Designing a minibinder against a cytochrome c domain

The target is a cytochrome c domain-containing protein from Zetaproteobacteria, possibly represented here by a single domain. Its site combines a lysine-rich stretch of helix with neighbouring loops, and the binder is an 85-residue miniprotein.

Target sequence: MKKMMQLGLVISTVLMGATVTYANDAAEGIDAAKLFKKKCAMCHAIDKNKTGPAVKGMNSDSEALRSAITNGQNRMPKFGEKFSAEEIDALVLYIQAQK

Starting binder sequence: QDVEEILDALDAAIELAENVIKDKGEYRRFKRRFKRLRRRVLRAAARGLGPKDLIRIVRENMEKSPLSDDQRWIYDLMIDYLEDL

Computed backbone of the complex, before any changes:
């Protein structure tokens, strides 16, 4: 039937076929809430304006959020050289999920 | 209040300072001051001091020398964050 959908169920095949899982585990272990708390929460609260705007009041457009995090804005630091693309994507999704 | 959160705030303040403090010498002195402050906070935590005492150490550090406008802005936002934890 669907070859890729069945990989999680067969003990021997799943163990041997976990190559895709191994590669993805290294890239997909991002805890966006922890990253936000560590790097963003000093200036951004979820539901009140502080040094920066409340997360719930931000423009939720994915490209606008990605650009602001990557390039910085005014006194907000840029993170494009400090965070991976995957970490920035995870933060964008995290911010959108708070709305 | 978690000691890790206080240490993370000090690290975030160094990163913010790199962005807003234009004079490289001023930034290096600020970074050096914050690295020493971080070590002091860590030692105090190891001696069993609680989060309120650790935040007091940070606040007292702010008062020990004259601050530029950028440095005062960074301290103010950091301390406001720490006291709201």
């Amino acid at each position: 039937m669907k070859k890729m959908m069945q990989l999680g169920l067969v003990i021997s095949t799943v163990l041997m076929g976990a190559t895709v899982t191994y590669a993805n585990d290294a890239a997909e272990g991002i805890d966006a809430a922890k990253l936000f708390k560590k790097k963003c929460a000093m200036c951004h609260a979820i539901d009140k304006n502080k040094t920066g705007p409340a997360v719930k009041g931000m423009n939720s457009d994915s490209e606008a959020l990605r650009s602001a995090i990557t390039n910085g804005q005014n006194r907000m630091p840029k993170f494009g050289e400090k965070f991976s693309a995957e970490e920035i994507d995870a933060l964008v999704l995290y911010i959108q999920a708070q709305k | 209040q978690d000691v890790e959160e206080i240490l993370d705030a000090l690290d975030a303040a160094i990163e913010l300072a790199e962005n807003v403090i234009k004079d490289k010498g001023e930034y290096r002195r600020f970074k050096r001051r914050f690295k020493r402050l971080r070590r002091r906070v860590l030692r105090a935590a190891a001696r069993g001091l609680g989060p309120k005492d650790l935040i007091r150490i940070v606040r007292e550090n702010m008062e020990k020398s004259p601050l530029s406008d950028d440095q005062r802005w960074i301290y103010d936002l950091m301390i406001d964050y720490l006291e709201d934890l």

On the target, Lys37, Lys38 and Lys39 lie in the helix, while the loops supply Ala41, Met42, Cys43, Thr51, Arg75, Pro77 and Lys82. The binder meets them with its helices 1 and 4. Every structure and binding outcome here comes from computation, not experiment. Each mutant is made from and compared with the current lead, which at first is the starting design.

What does A9Q do in helix 1? It is predicted to be strongly deleterious. The binder's Ala9 only grazes the target's Met42, whereas Gln9 hydrogen-bonds to the target's Lys37 backbone. Meanwhile, the binder's Ala12 and Met78 lose Met42, and its Tyr81 loses Ala41. The longer side chain seems to gain its polar contact at the expense of nonpolar packing nearby.

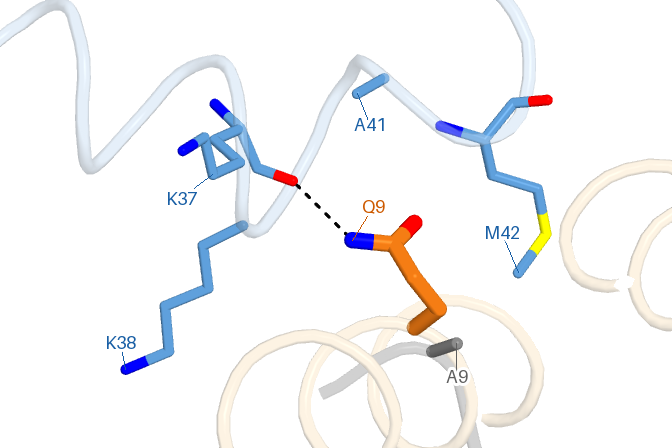
A9Q near the target's Lys37, Lys38, Ala41 and Met42, with the old side chain in gray, the new one in orange and target residues in blue. Only one of the repeated predictions is pictured each time, with dashes for its possible hydrogen bonds; some don't hold up in repeat predictions, and the text doesn't count them.

How does D8E/E18Y, also in helix 1, compare? It ranks far worse. In the current lead, Asp8 rests against the target's Lys38 and Glu18 forms a salt bridge with its Lys82. The mutant lengthens one acid and replaces the other with an aromatic ring, but it has no reliable modelled pose, so contacts cannot show which mutation is responsible.

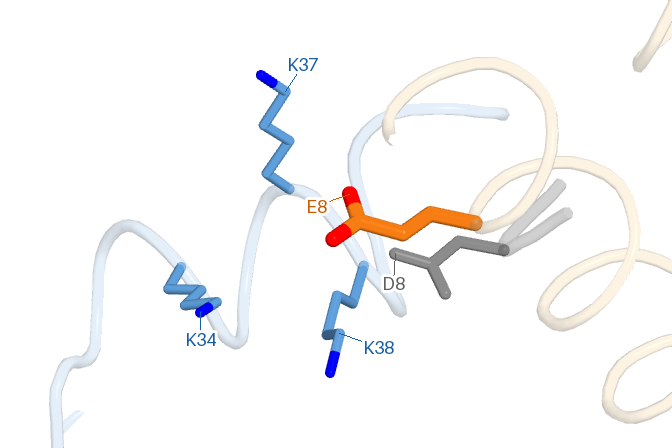
D8E with the target's Lys34, Lys37 and Lys38.

What happens with E15D/N19A, further along that helix? The pair is predicted to improve binding and becomes the current lead. Glu15 packs and pairs with the target's Lys39. The shorter Asp15 forms salt bridges with both Lys39 and Lys82, and packs against Pro77 and Lys82. Ala19 gives up the hydrogen bond from Asn19 to the target's Arg75 backbone but still touches Pro77. An acid shared between lysines may outweigh that loss, although neither mutation is tested alone.

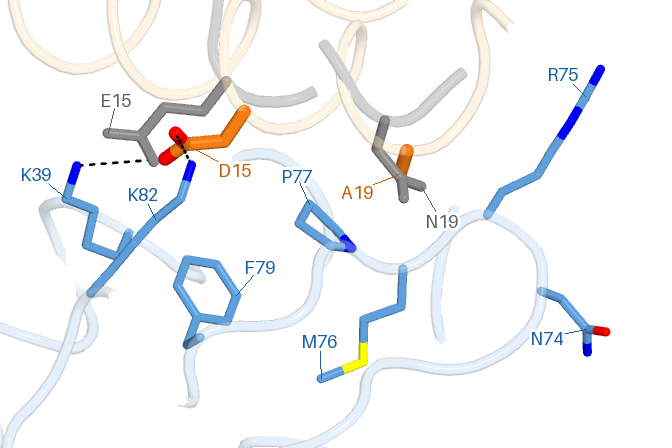
E15D/N19A with the target's Lys39, Arg75, Pro77 and Lys82.

How does E5L/V20I fare at opposite ends of helix 1? It is predicted to weaken binding. Leu5 still lies against the target's Lys37 but cannot form the salt bridge that Glu5 makes there. Ile20 touches the target's Arg75 just as Val20 does. The lost charge pairing is the likelier cause, though the extra bulk at position 20 could contribute.

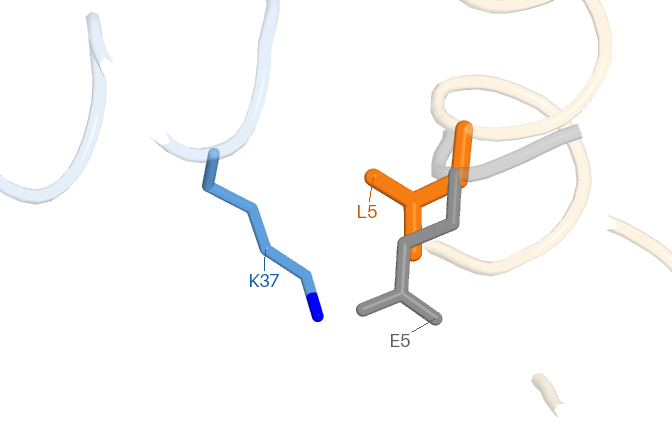
E5L beside the target's Lys37.

What is the effect of D8W/L16W, both in helix 1? The prediction is severely damaging. Trp8 spreads across the target's Lys34, Lys37 and Lys38, but forfeits the salt bridge that Asp8 makes with Lys38 in the current lead. Trp16 trades the contact of Leu16 with the target's Pro77 for packing on Cys43 and a hydrogen bond to the Arg75 backbone. The binder's Asp15 also leaves Pro77. The large rings apparently fail to repay the lost charge and altered fit.

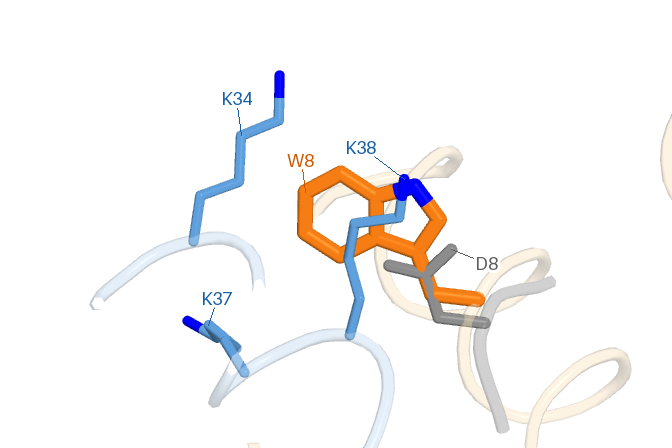
D8W with the target's Lys34, Lys37 and Lys38.

Where does A9L/W73M, spanning helices 1 and 4, rank? It falls far below the current lead. The mutations enlarge Ala9, beside the target's Met42, and remove the Trp73 ring that lies against its Thr51 and Arg75. Crowding or lost ring packing could each matter, but no dependable pose emerges to distinguish them.

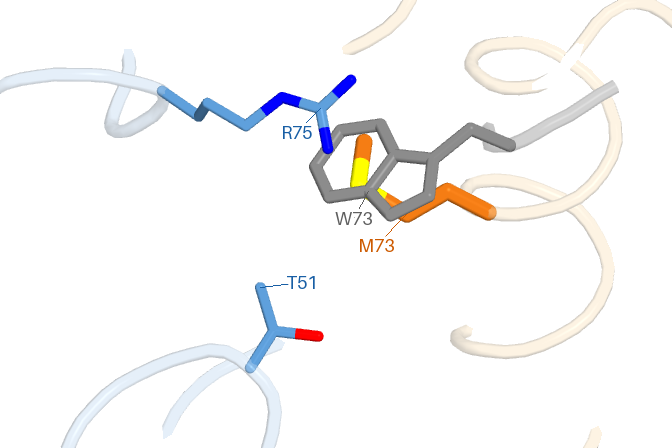
W73M with the target's Thr51 and Arg75.

What does A19N/Y81F do? This mutant is predicted to impair binding. Restoring Asn19 in helix 1 keeps the contact with the target's Pro77 and adds hydrogen bonds to the backbone of Asn74 and Arg75, but the binder's Asp15 slips off Pro77. In helix 4, Phe81 covers the target's Ala41 and Met42 as Tyr81 does, only without a hydroxyl. Either mutation could be responsible, and added hydrogen bonds evidently do not guarantee a better ranking.

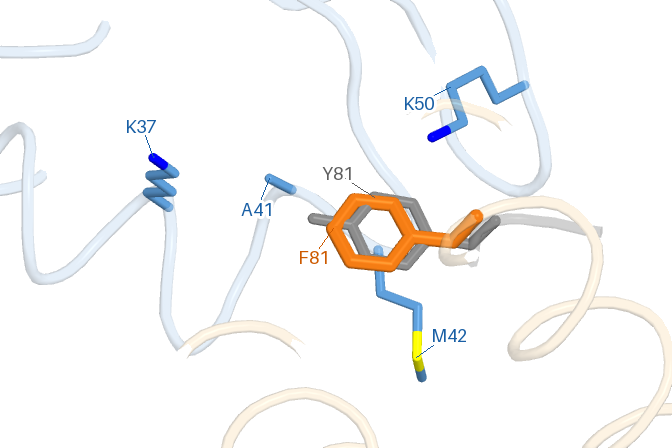
Y81F with the target's Lys37, Ala41, Met42 and Lys50.

How does A9L/L16Y in helix 1 turn out? It is predicted to weaken binding greatly. Leu9 now packs against the target's Met42, while Tyr16 keeps Pro77, reaches Met42 and hydrogen-bonds to the Arg75 backbone. The binder's Asp84 also gains a salt bridge with the target's Lys48. However, Asp15 loses its packing on Pro77 and Lys82, along with its salt bridge to Lys82. The combined bulk may shift the helix away from its earlier fit.

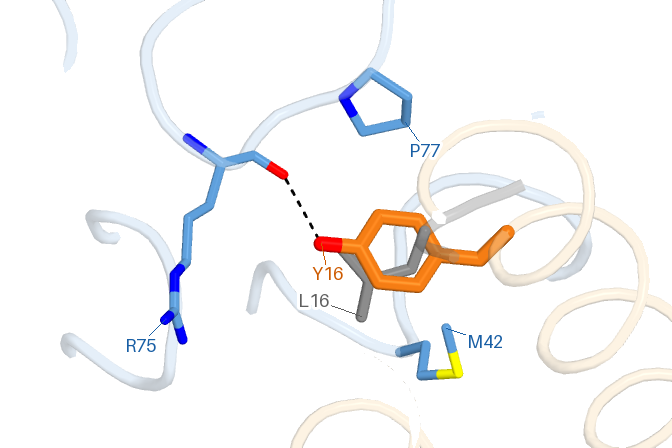
L16Y with the target's Met42, Arg75 and Pro77.

What about L49E, in a loop of the binder? It is predicted to be neutral, and the current lead stays. Neither Leu49 nor Glu49 makes a lasting contact with the target. Even against a lysine-rich site, an added acid seems to offer little when it has no partner within reach.

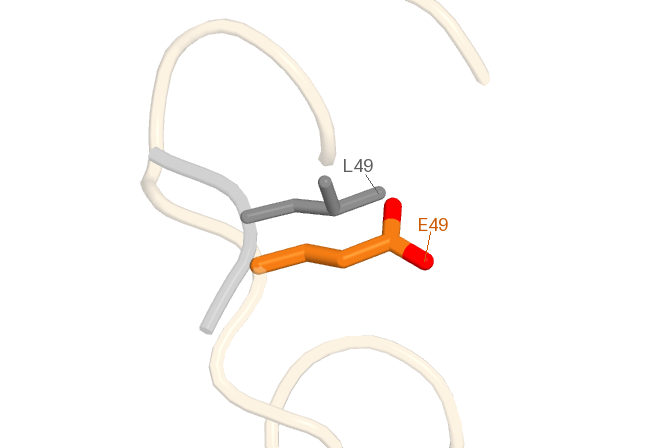
L49E, with no target residue close enough to be drawn.

What comes of A9Q/D11E in helix 1? The pair is predicted to be highly deleterious. Gln9 hydrogen-bonds to the target's Lys37 backbone and packs on Met42, but the binder's Ala12 loses Met42, and Asp15 no longer packs on Pro77 or Lys82. Asp11 only brushes the target's Lys39, and Glu11 finds no regular partner. The pattern resembles the earlier A9Q mutant, which points toward position 9.

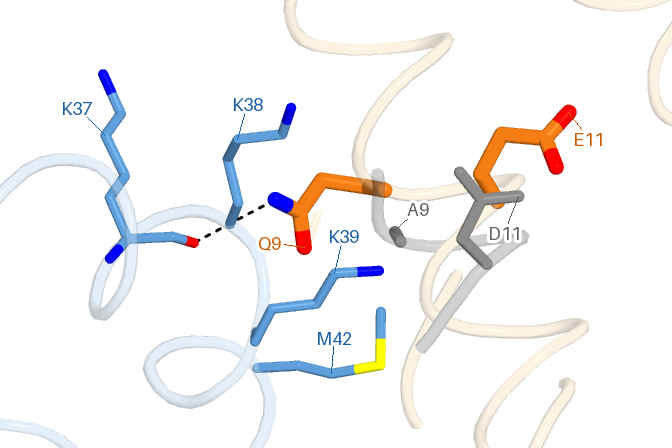
A9Q/D11E with the target's Lys37, Lys38, Lys39 and Met42.

How does A9Q alone behave in the current lead? It ranks far worse here too. Gln9 again bonds to the target's Lys37 backbone, and Asp84 pairs with its Lys48, while Ala12 and Asp15 lose the same packing as in the preceding mutant. D11E is therefore not needed for the drop. Every larger residue tried at position 9, polar or nonpolar, accompanies a steep fall, suggesting that alanine lets the helix sit close.

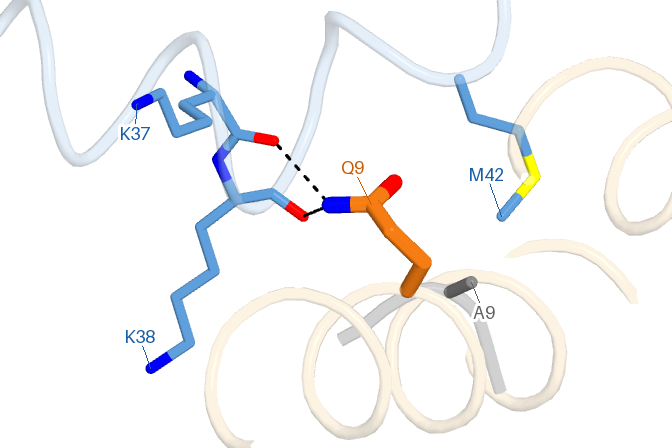
A9Q with the target's Lys37, Lys38 and Met42.

What does L77I do in helix 4? It is predicted to be advantageous and is carried into the current lead. The binder's Leu77 touches the target's Met42, Cys43 and Thr51, whereas Ile77 keeps only Met42 and Thr51. Asp15 also stops packing on the target's Lys82. These losses do not explain the gain, though isoleucine, which branches nearer the backbone, may fit the space better.

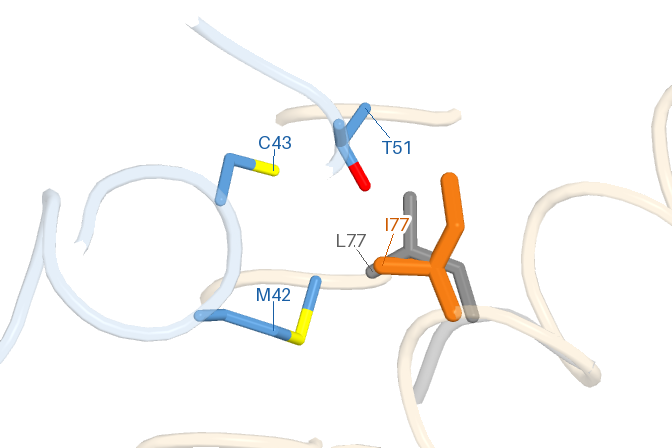
L77I with the target's Met42, Cys43 and Thr51.

How does A12V/L16M in helix 1 compare? It is predicted to strengthen binding, and both mutations join the current lead. Val12 keeps the contact of Ala12 with the target's Met42 and adds Lys39. Position 16 moves from Pro77 to Met42 and Cys43, and Asp15 regains its packing on Lys82. A modest increase in bulk and a flexible methionine may together fill the space around Met42 without the crowding suspected for aromatic rings at position 16. The credit belongs to the pair.

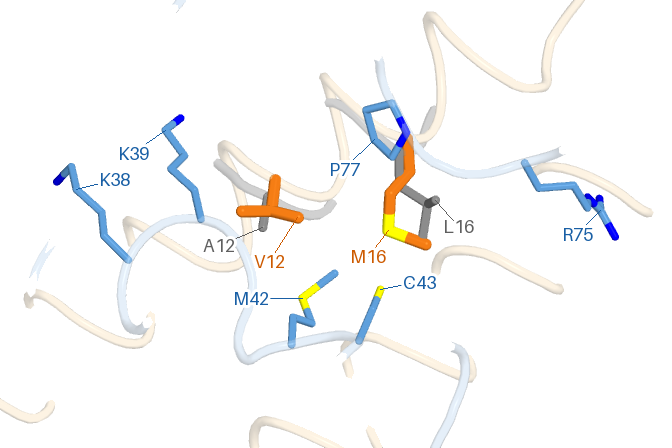
A12V/L16M with the target's Lys39, Met42, Cys43 and Pro77.

What follows from V12L at the same spot? The mutant ranks worse. Leu12 retains the target's Lys39 and Met42 and also reaches Phe79, so no lost contact accounts for the result. Leucine may be too long to sit comfortably where valine fits.

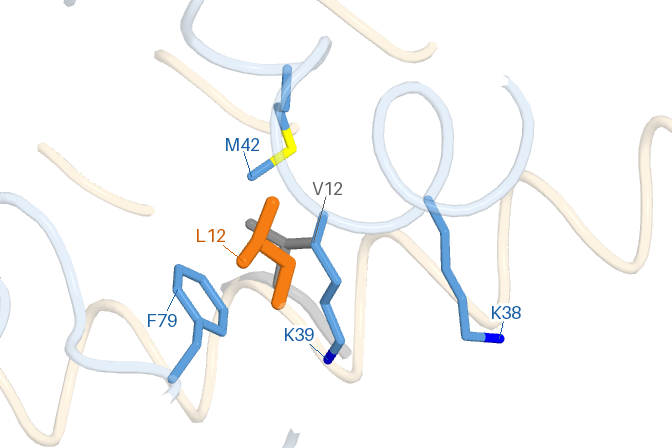
V12L with the target's Lys38, Lys39, Met42 and Phe79.

How does D8W/Y81M, across helices 1 and 4, fare? It is predicted to impair binding severely. The mutations remove the Asp8 charge that pairs with the target's Lys38 and the Tyr81 ring that covers its Ala41 and Met42. The mutant cannot be placed on the target with confidence, so its contacts and the share of each mutation remain unknown.

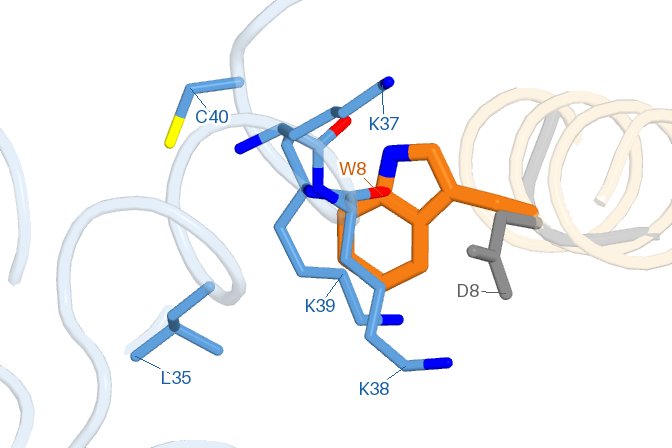
D8W laid onto the earlier design's pose, with the target's Lys37, Lys38 and Lys39.

What is the effect of V12T in helix 1? It is predicted to be deleterious. Threonine has nearly the shape of valine, with a hydroxyl replacing a methyl group. Thr12 keeps the target's Met42 and hydrogen-bonds to the Lys38 backbone, but no longer packs on Lys39. Together with V12L, this suggests that the position favors a side chain both compact and nonpolar.

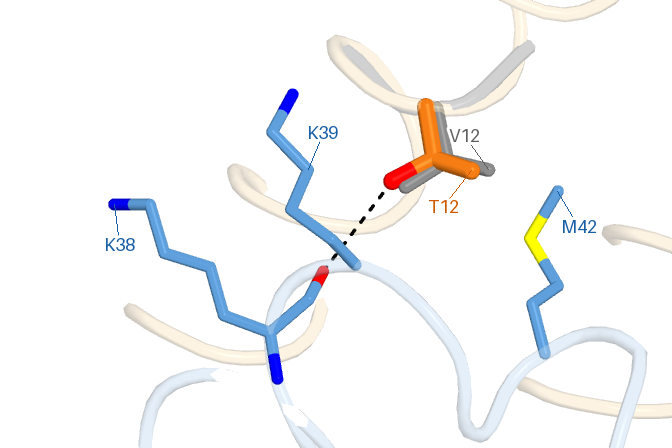
V12T with the target's Lys38, Lys39 and Met42.

Where does E18A, in the same helix, rank? It comes out about level with the current lead, which is retained. Glu18 forms a salt bridge with the target's Lys82, while Ala18 has no persistent contact. That bridge appears dispensable, perhaps because Asp15 also pairs with Lys82. Loss of this charge alone is thus unlikely to explain the earlier D8E/E18Y result.

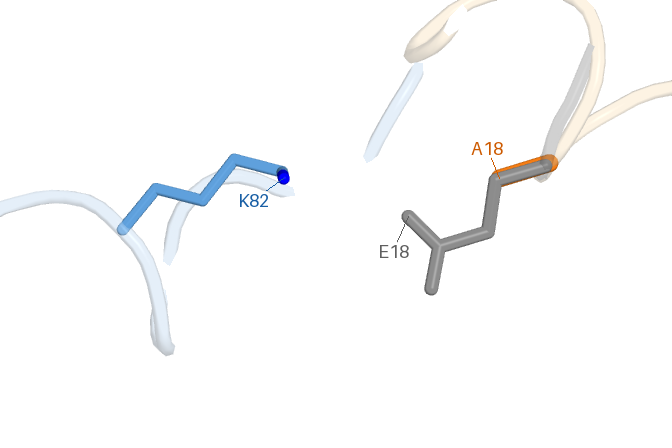
E18A beside the target's Lys82.

What does M78H/Y81W do in helix 4? It is predicted to be very damaging. His78 still meets the target's Met42, and Trp81 still covers Ala41 and Met42. The losses appear in helix 1, where Glu5 stops packing on the target's Lys37, Asp8 loses its salt bridge with Lys38, and Met16 leaves Met42. A more polar residue and a larger ring on one helix may together unsettle the other.

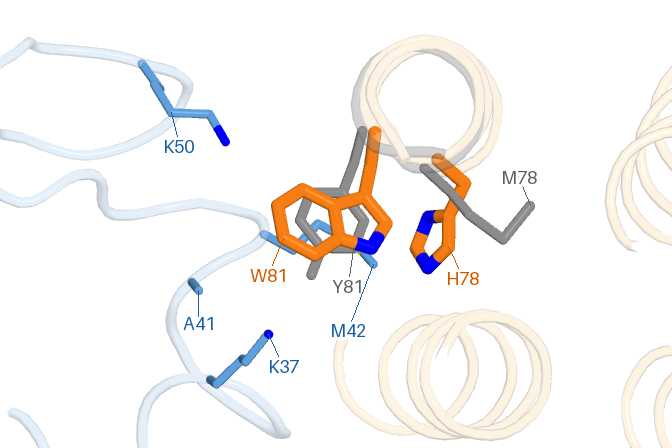
M78H/Y81W with the target's Lys37, Ala41, Met42 and Lys50.

The best design overall carries A12V/E15D/L16M/N19A/L77I. It ranks far better than the starting design, and its interface is predicted with confidence.

Final binder sequence: QDVEEILDALDVAIDMAEAVIKDKGEYRRFKRRFKRLRRRVLRAAARGLGPKDLIRIVRENMEKSPLSDDQRWIYDIMIDYLEDL

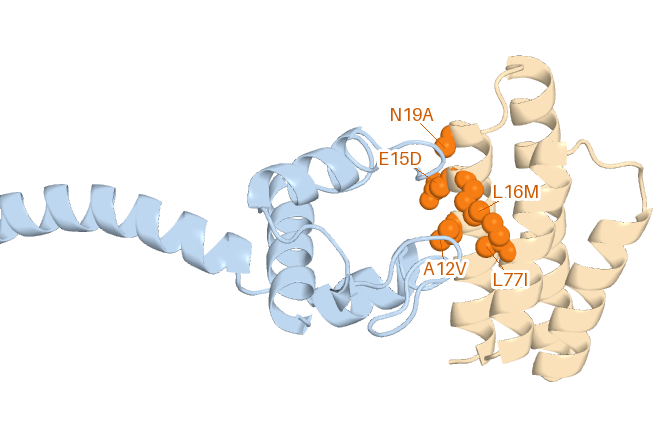
The whole final complex, with the target in pale blue, the binder in pale orange and side chains that differ from the start as orange spheres.

For this target, the predictions favor a close nonpolar fit around Met42, supplied by the binder's Val12, Met16, Ile77, Met78 and Tyr81. The most direct evidence supports a small alanine at position 9, valine over leucine or threonine at 12, and isoleucine over leucine at 77. Flexible methionine at 16 and alanine at 19 are each favored as part of a pair.

Around this core, the modelled interface places acids against the target's basic residues: Glu5 with Lys37, Asp8 with Lys38, Asp15 with Lys39 and Lys82, and Asp70 with Arg75. The binder's Val20 and Trp73 also pack on Arg75, though Asp70 is never mutated and these two change only in pairs. The acid at position 18 appears optional, and one at position 49 adds nothing evident.

The predictions disfavor enlarging position 9. Less certainly, because the evidence comes from paired mutations, they also disfavor aromatic rings at 16 and replacing Glu5, Asp8, Trp73, Met78 or Tyr81. Above all, they warn against gaining a hydrogen bond or a broader contact at the cost of the surrounding fit.